# A minibinder for a Niastella AAA+ ATPase

The target was an ORC1/DEAH AAA+ ATPase domain-containing protein from Niastella.

Target sequence: MTETKKKTAIKTWTVAPTSVFNKLTAYFGDAQQHPRGIHAIIINASMGKSITVKAFAEQKPSVYYVCCHRHMPIRTLLRDMLTRMGKDSSGTIAEMLDNLVHNLEKDKEPLFIIDEVDKLKDEVLEMFVDLENKLHGKCGLVFIATPYLKKRIETGVNRNKRGFTELYSRMKKIFWDLTPAKQEFKKDVSLICKANGVSNEQTITELYNKCDYDLRVLTDLIVAFKAAA

Starting binder: MDTLNKVLNGIYKAATSGGEPVELVDKNGKKYEFKSEDFDVDNSKLSFSVLRSFADELEGIDFDKLTLKEANKLIKKLLREWLEKQ

All structures and binding effects described here came from computation rather than experiment.

## T16V/A55G/D56P

This variant greatly underperformed the starting template in silico and could not be placed reliably on the target. In helix 2, Asp56 had formed a salt bridge with target Lys172, whereas Ala55, like Thr16 in helix 1, had made only glancing contact. Besides removing that charge, the replacements put glycine beside proline, a pairing likely to disrupt the helix.

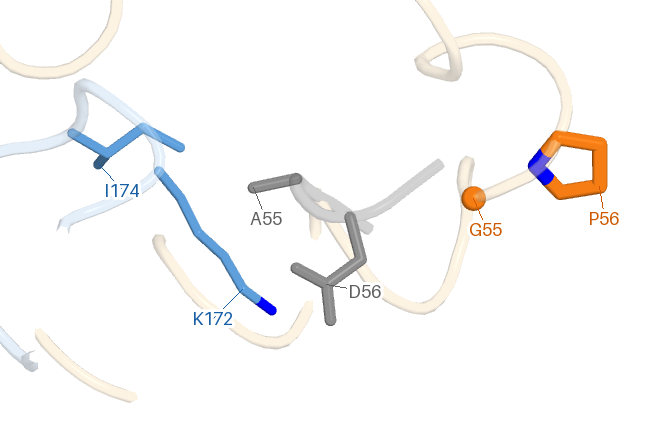
D56P and A55G overlaid on the template's pose near target Lys172 and Ile174, with old side chains gray, new ones orange and target residues blue. Each close-up shows one of several predicted models, with close polar atoms joined by dashes; the discussion ignores those that don't recur across predictions.

## L8F/K13M/S17Y

These replacements underperformed in silico, leaving the binding mode uncertain. In helix 1, Leu8 had rested against target Ile174 and Trp176, and Lys13 had paired with target Asp177. Methionine cannot form that salt bridge, and aromatic bulk at position 8 or loop position 17 may have fitted poorly.

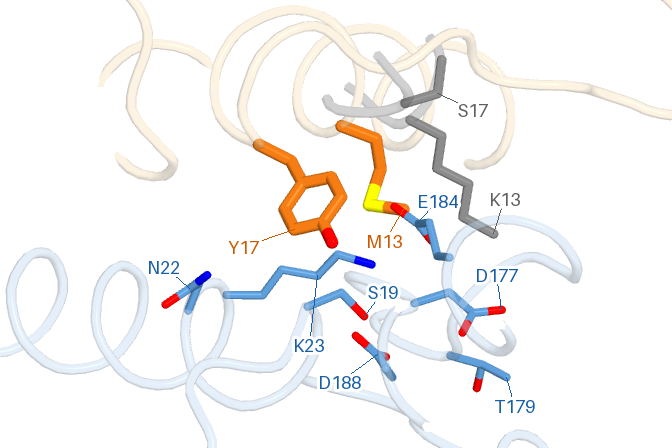
K13M and S17Y near target Lys23, Asp177, Thr179 and Glu184.

## L8F/L51E

The pair underperformed in silico by a wide margin, and no dependable complex emerged. Leu8 and Leu51 had approached target Trp176 from helices 1 and 2. Enlarging one leucine and charging the other plausibly spoiled this hydrophobic junction.

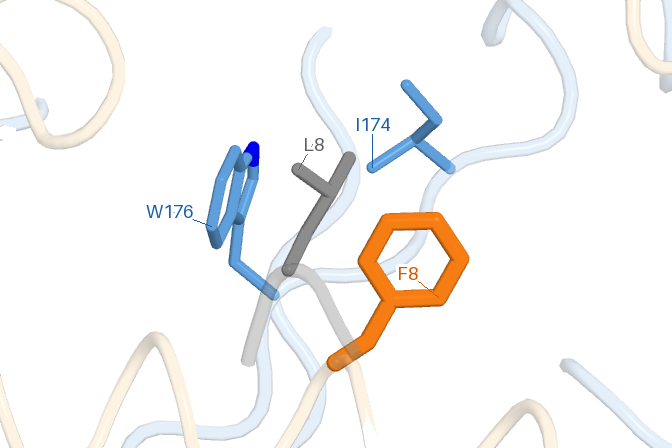
L8F overlaid on the template's pose beside target Ile174 and Trp176.

## N5D/L24Q/K69E

In silico, this variant outperformed the template. Asn5 in helix 1 had lain against target Lys150 and Ile174 and hydrogen-bonded to the backbone of Lys173 and Phe175. Asp5 kept the Phe175 bond and added a salt bridge to Lys150. Charge pairing was the likeliest benefit, since binder positions 24 and 69 made no persistent target contact. All three replacements were carried forward.

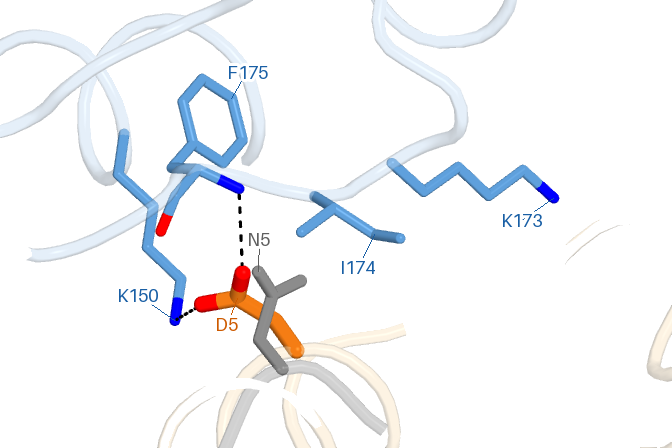
N5D among target Lys150, Lys173, Ile174 and Phe175.

## F48V/R52M

These helix 2 replacements roughly matched the template in silico and were not retained. Val48 preserved the phenylalanine's contacts with target Tyr27 and Trp176 but did not reach Leu178. Met52 gave up the arginine's hydrogen bond to the target Arg36 backbone and settled against His39 and Trp176. New nonpolar contact may have offset the losses.

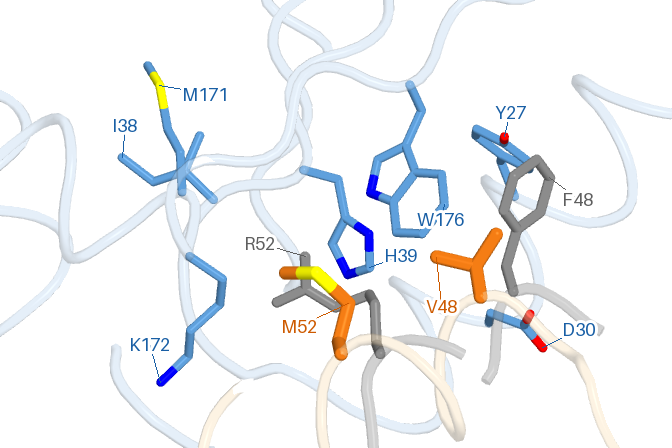
R52M and F48V near target Tyr27, His39, Lys172 and Trp176.

## L8M/F48R

The variant underperformed in silico. Met8 touched the same target residues as leucine, and Arg48 gained a hydrogen bond to target Tyr27 and a salt bridge to Asp30 while losing Leu178. Those polar bonds may not have repaid the cost of stripping water from a charge in an aromatic site.

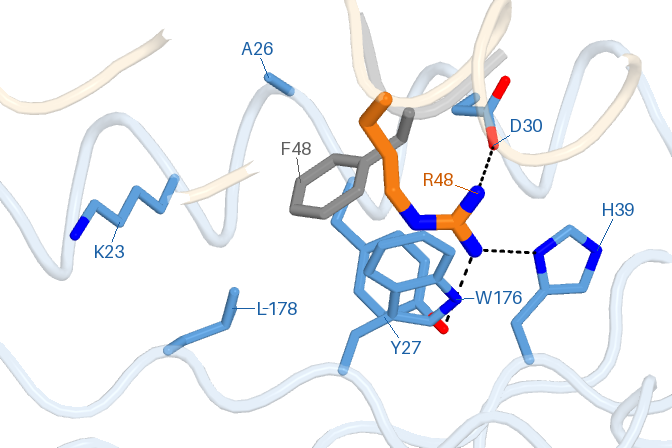
F48R among target Tyr27, Asp30, Trp176 and Leu178.

## E20H/S49K

Together these replacements underperformed the template in silico. Ser49 in helix 2 had hydrogen-bonded to target Asp30 through both backbone and side chain, whereas Lys49 only grazed Asp30 and His34. A small hydroxyl apparently suited this spot better than a long chain of complementary charge, although His20, on a loop against target Gln183, could also have contributed.

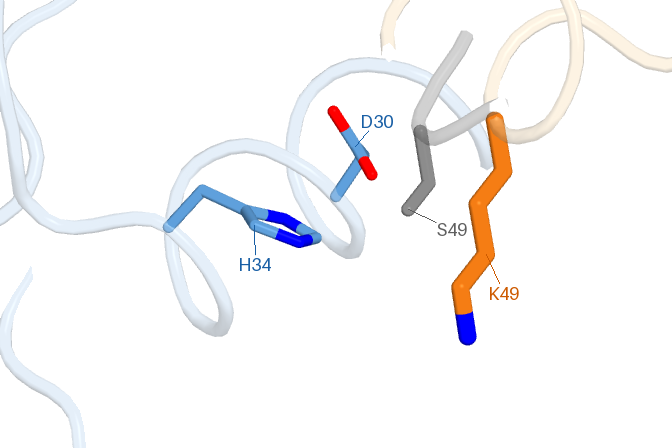
S49K beside target Asp30 and His34.

## D2Y/L8Y/S49R

This combination underperformed severely in silico and gave no trustworthy binding mode. It removed the Asp2 carboxylate that had linked helix 1 to target Lys150, along with the Ser49 hydroxyl that had bonded to target Asp30. It also put a ring at position 8, so several causes were plausible.

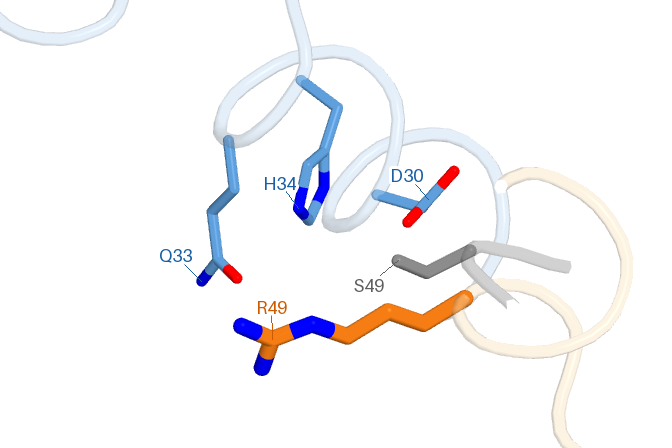
S49R near target Asp30, Gln33 and His34.

## D5E/F48D/E57T

In silico, the variant underperformed. Glu5 retained the salt bridge to target Lys150, but its longer side chain came close to Glu154. Asp48 hydrogen-bonded to target His39 and Trp176 yet lay near Asp30. Repulsion between carboxylates may therefore have acted at both sites. Binder Leu8 also lost its contact with target Ile174, while position 57 stayed off the interface.

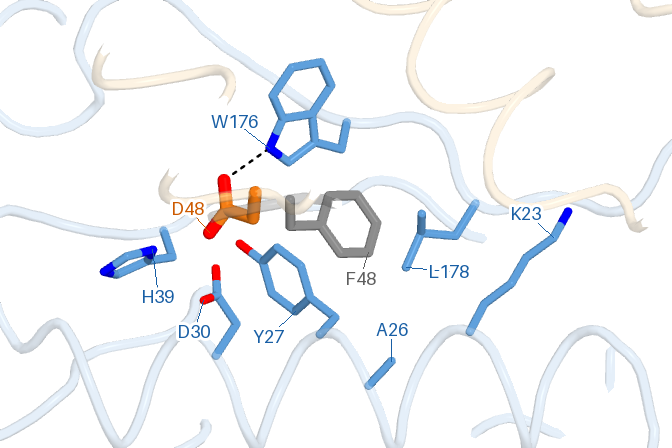
F48D among target Tyr27, Asp30, His39 and Trp176.

## S17R/E20H

These loop replacements underperformed in silico. Where serine had only brushed target Glu184, Arg17 formed a salt bridge, but it also approached the positive charge of target Lys23. His20 lost the glutamate's faint contacts around target Gln183. The new ion pair perhaps failed to compensate.

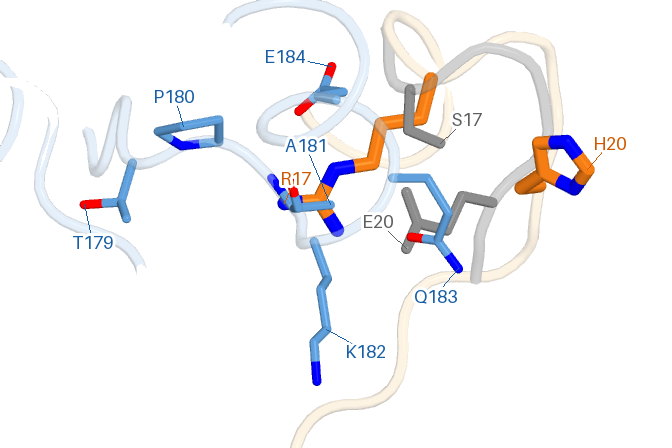
S17R and E20H near target Ala181, Lys182, Gln183 and Glu184.

## L4Q/N43Q

The pair outperformed the template in silico and was carried forward. Unlike leucine, Gln4 in helix 1 lightly touched target Lys172 and Lys173; loop position 43 remained out of contact. Elsewhere, binder Lys13 gained a hydrogen bond to the target Asp177 backbone, and binder Asp5 and Phe48 gained contact with target Phe175 and Ala26, respectively, while Leu8 left target Trp176. The benefit may have come from a small adjustment in how the binder sat.

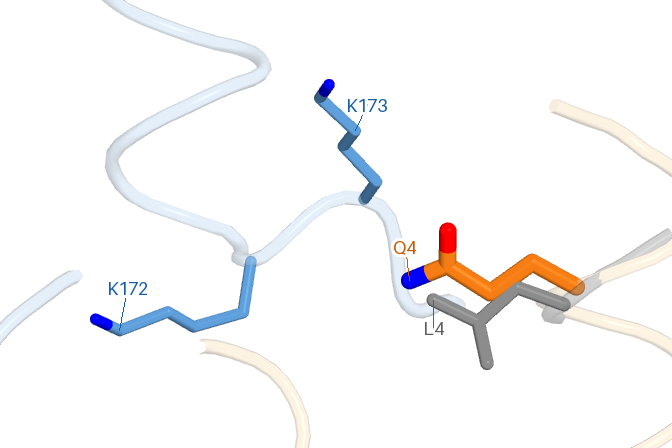
L4Q beside target Lys172 and Lys173.

## V25T/E59D/K76L

This variant outperformed in silico and became the template. The contacts did not explain why. In a binder loop, shortening Glu59 to aspartate reduced a salt bridge with target Lys173 to a slight touch, and neither position 25 in the strand nor position 76 in helix 3 engaged the target.

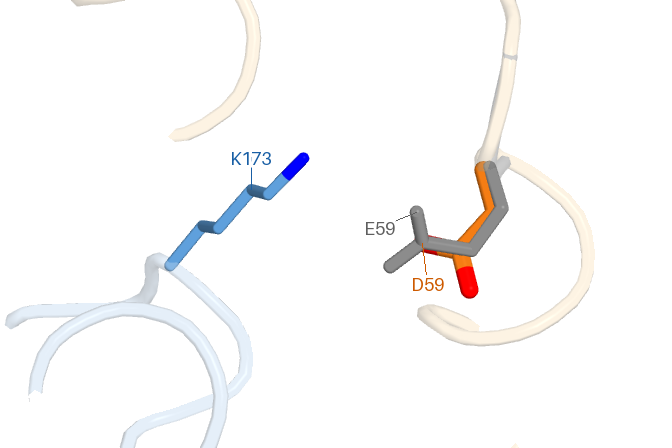
E59D beside target Lys173.

## K6R/R52Y

The variant performed about level with the template in silico and was set aside. Arg52 had hydrogen-bonded to the target backbone at Arg36 and Ile38; Tyr52 did so at Ile38 and Arg170 and lay against Gly37, His39, Met171 and Lys172. In helix 1, Arg6 brought its charge near target Lys150. The replacements may each have been neutral, or their effects may have cancelled.

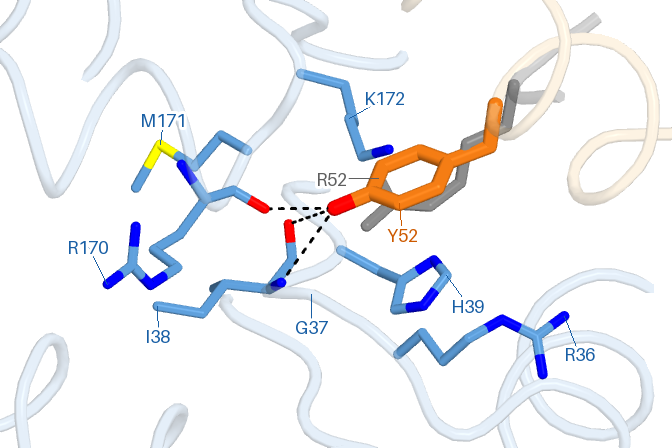
R52Y among target Arg36, Ile38, His39, Arg170 and Lys172.

## Q4H/N9L/K13R

These helix 1 replacements underperformed heavily in silico, with no reliable placement on the target. Asn9 had hydrogen-bonded to the target backbone at Phe175 and Asp177, which a leucine side chain cannot do. That loss was a likely cause, though Lys13 had also held target Asp177 and Thr179, and arginine might not have reproduced its geometry.

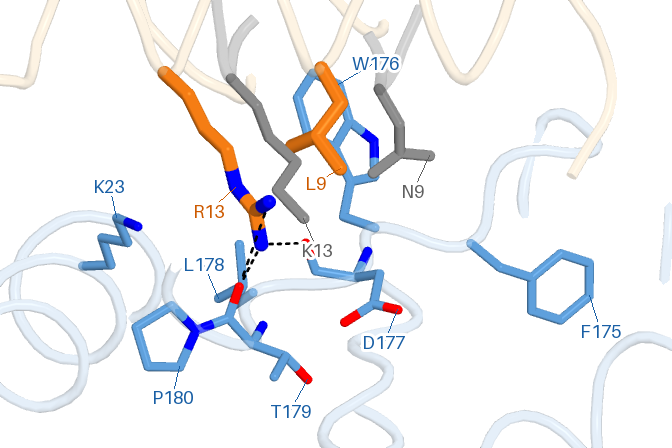
K13R and N9L near target Phe175, Trp176, Asp177 and Thr179.

## D5N/N9M

In silico, this pair greatly underperformed the template. Asn5 lacked the aspartate's salt bridge to target Lys150 and its hydrogen bond to Phe175. Met9 still touched target Trp176 but made neither of the asparagine's bonds to the target backbone. Nonpolar contact apparently could not substitute for the polar anchoring of helix 1.

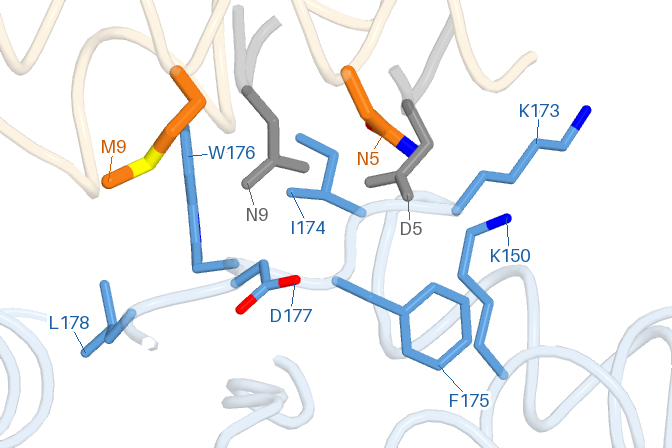
D5N and N9M near target Lys150, Phe175, Trp176 and Asp177.

## D5E/S49A/L51F

The variant underperformed by a large margin in silico, although most contacts survived. Glu5 again approached target Glu154, Ala49 lost the side-chain hydrogen bond to target Asp30, and Phe51 set a larger group against target Trp176. Repulsion, a missing bond and crowding may have added up, but their shares could not be separated.

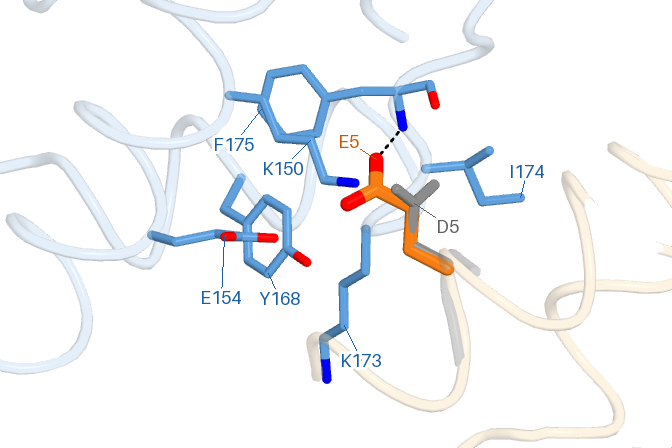
D5E among target Lys150, Glu154, Ile174 and Phe175.

## S53E/R80K

These replacements outperformed the template in silico and were kept. Neither position 53 in helix 2 nor position 80 in helix 3 made lasting target contact before or after, so the contacts offered no explanation. Glutamate favors helices more than serine does and might have steadied helix 2.

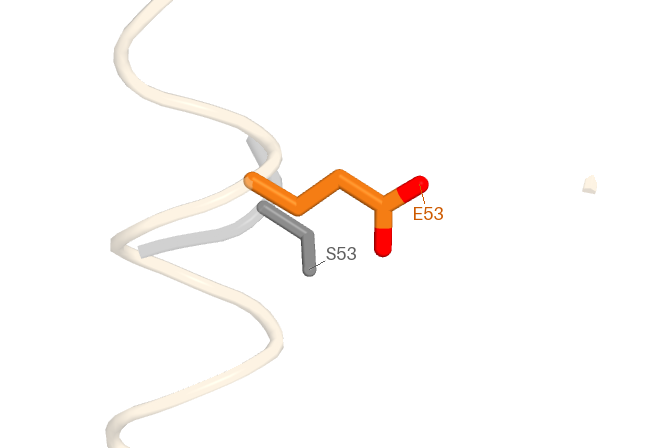
S53E, with no target residue near enough to be drawn.

## The final design

The best design carried L4Q/N5D/L24Q/V25T/N43Q/S53E/E59D/K69E/K76L/R80K. It far outperformed the starting binder in silico, and its interface was predicted with confidence.

Final sequence: MDTQDKVLNGIYKAATSGGEPVEQTDKNGKKYEFKSEDFDVDQSKLSFSVLREFADELDGIDFDKLTLEEANKLILKLLKEWLEKQ

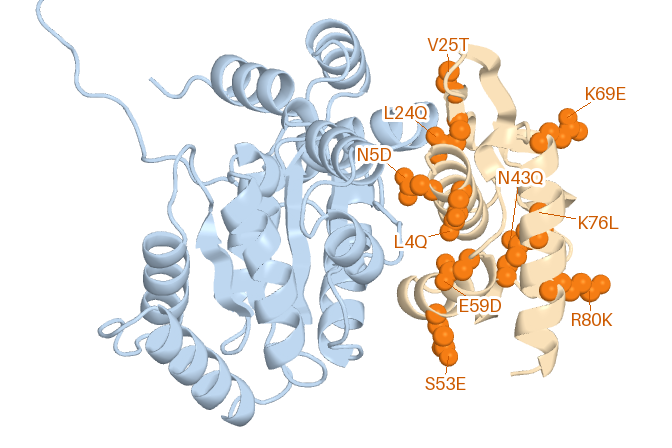
The whole final complex, with the target pale blue, the binder pale orange and side chains that differ from the start as orange spheres.

## What the predictions favored

The predictions favored a helix 1 anchored by polar side chains along the target loop around Phe175 to Asp177. Binder Asp5 and Asn9 hydrogen-bonded to that loop's backbone, Asp2 and Asp5 paired with target Lys150, and Lys13 paired with target Asp177. Hydrophobic contact accompanied these bonds, with binder Leu8 on target Ile174 and binder Tyr12, Phe48 and Leu51 around target Trp176.

In helix 2, the preferred pattern was a nonpolar residue at 48, serine at 49 for target Asp30, and aspartate at 56 opposite target Lys172. Position 52 appeared more tolerant, as variants bearing methionine or tyrosine kept pace with arginine.

The features to avoid were inferred from combined replacements. They included glutamate at 5, aromatic rings at 8, nonpolar residues at 9, either charge at 48, loss of the hydroxyl at 49, charge or extra bulk at 51, and glycine with proline inside helix 2. Apart from the step that introduced Asp5, predicted binding improved when the central contact residues were left in place and the replacements fell at the rim of the interface or beyond it.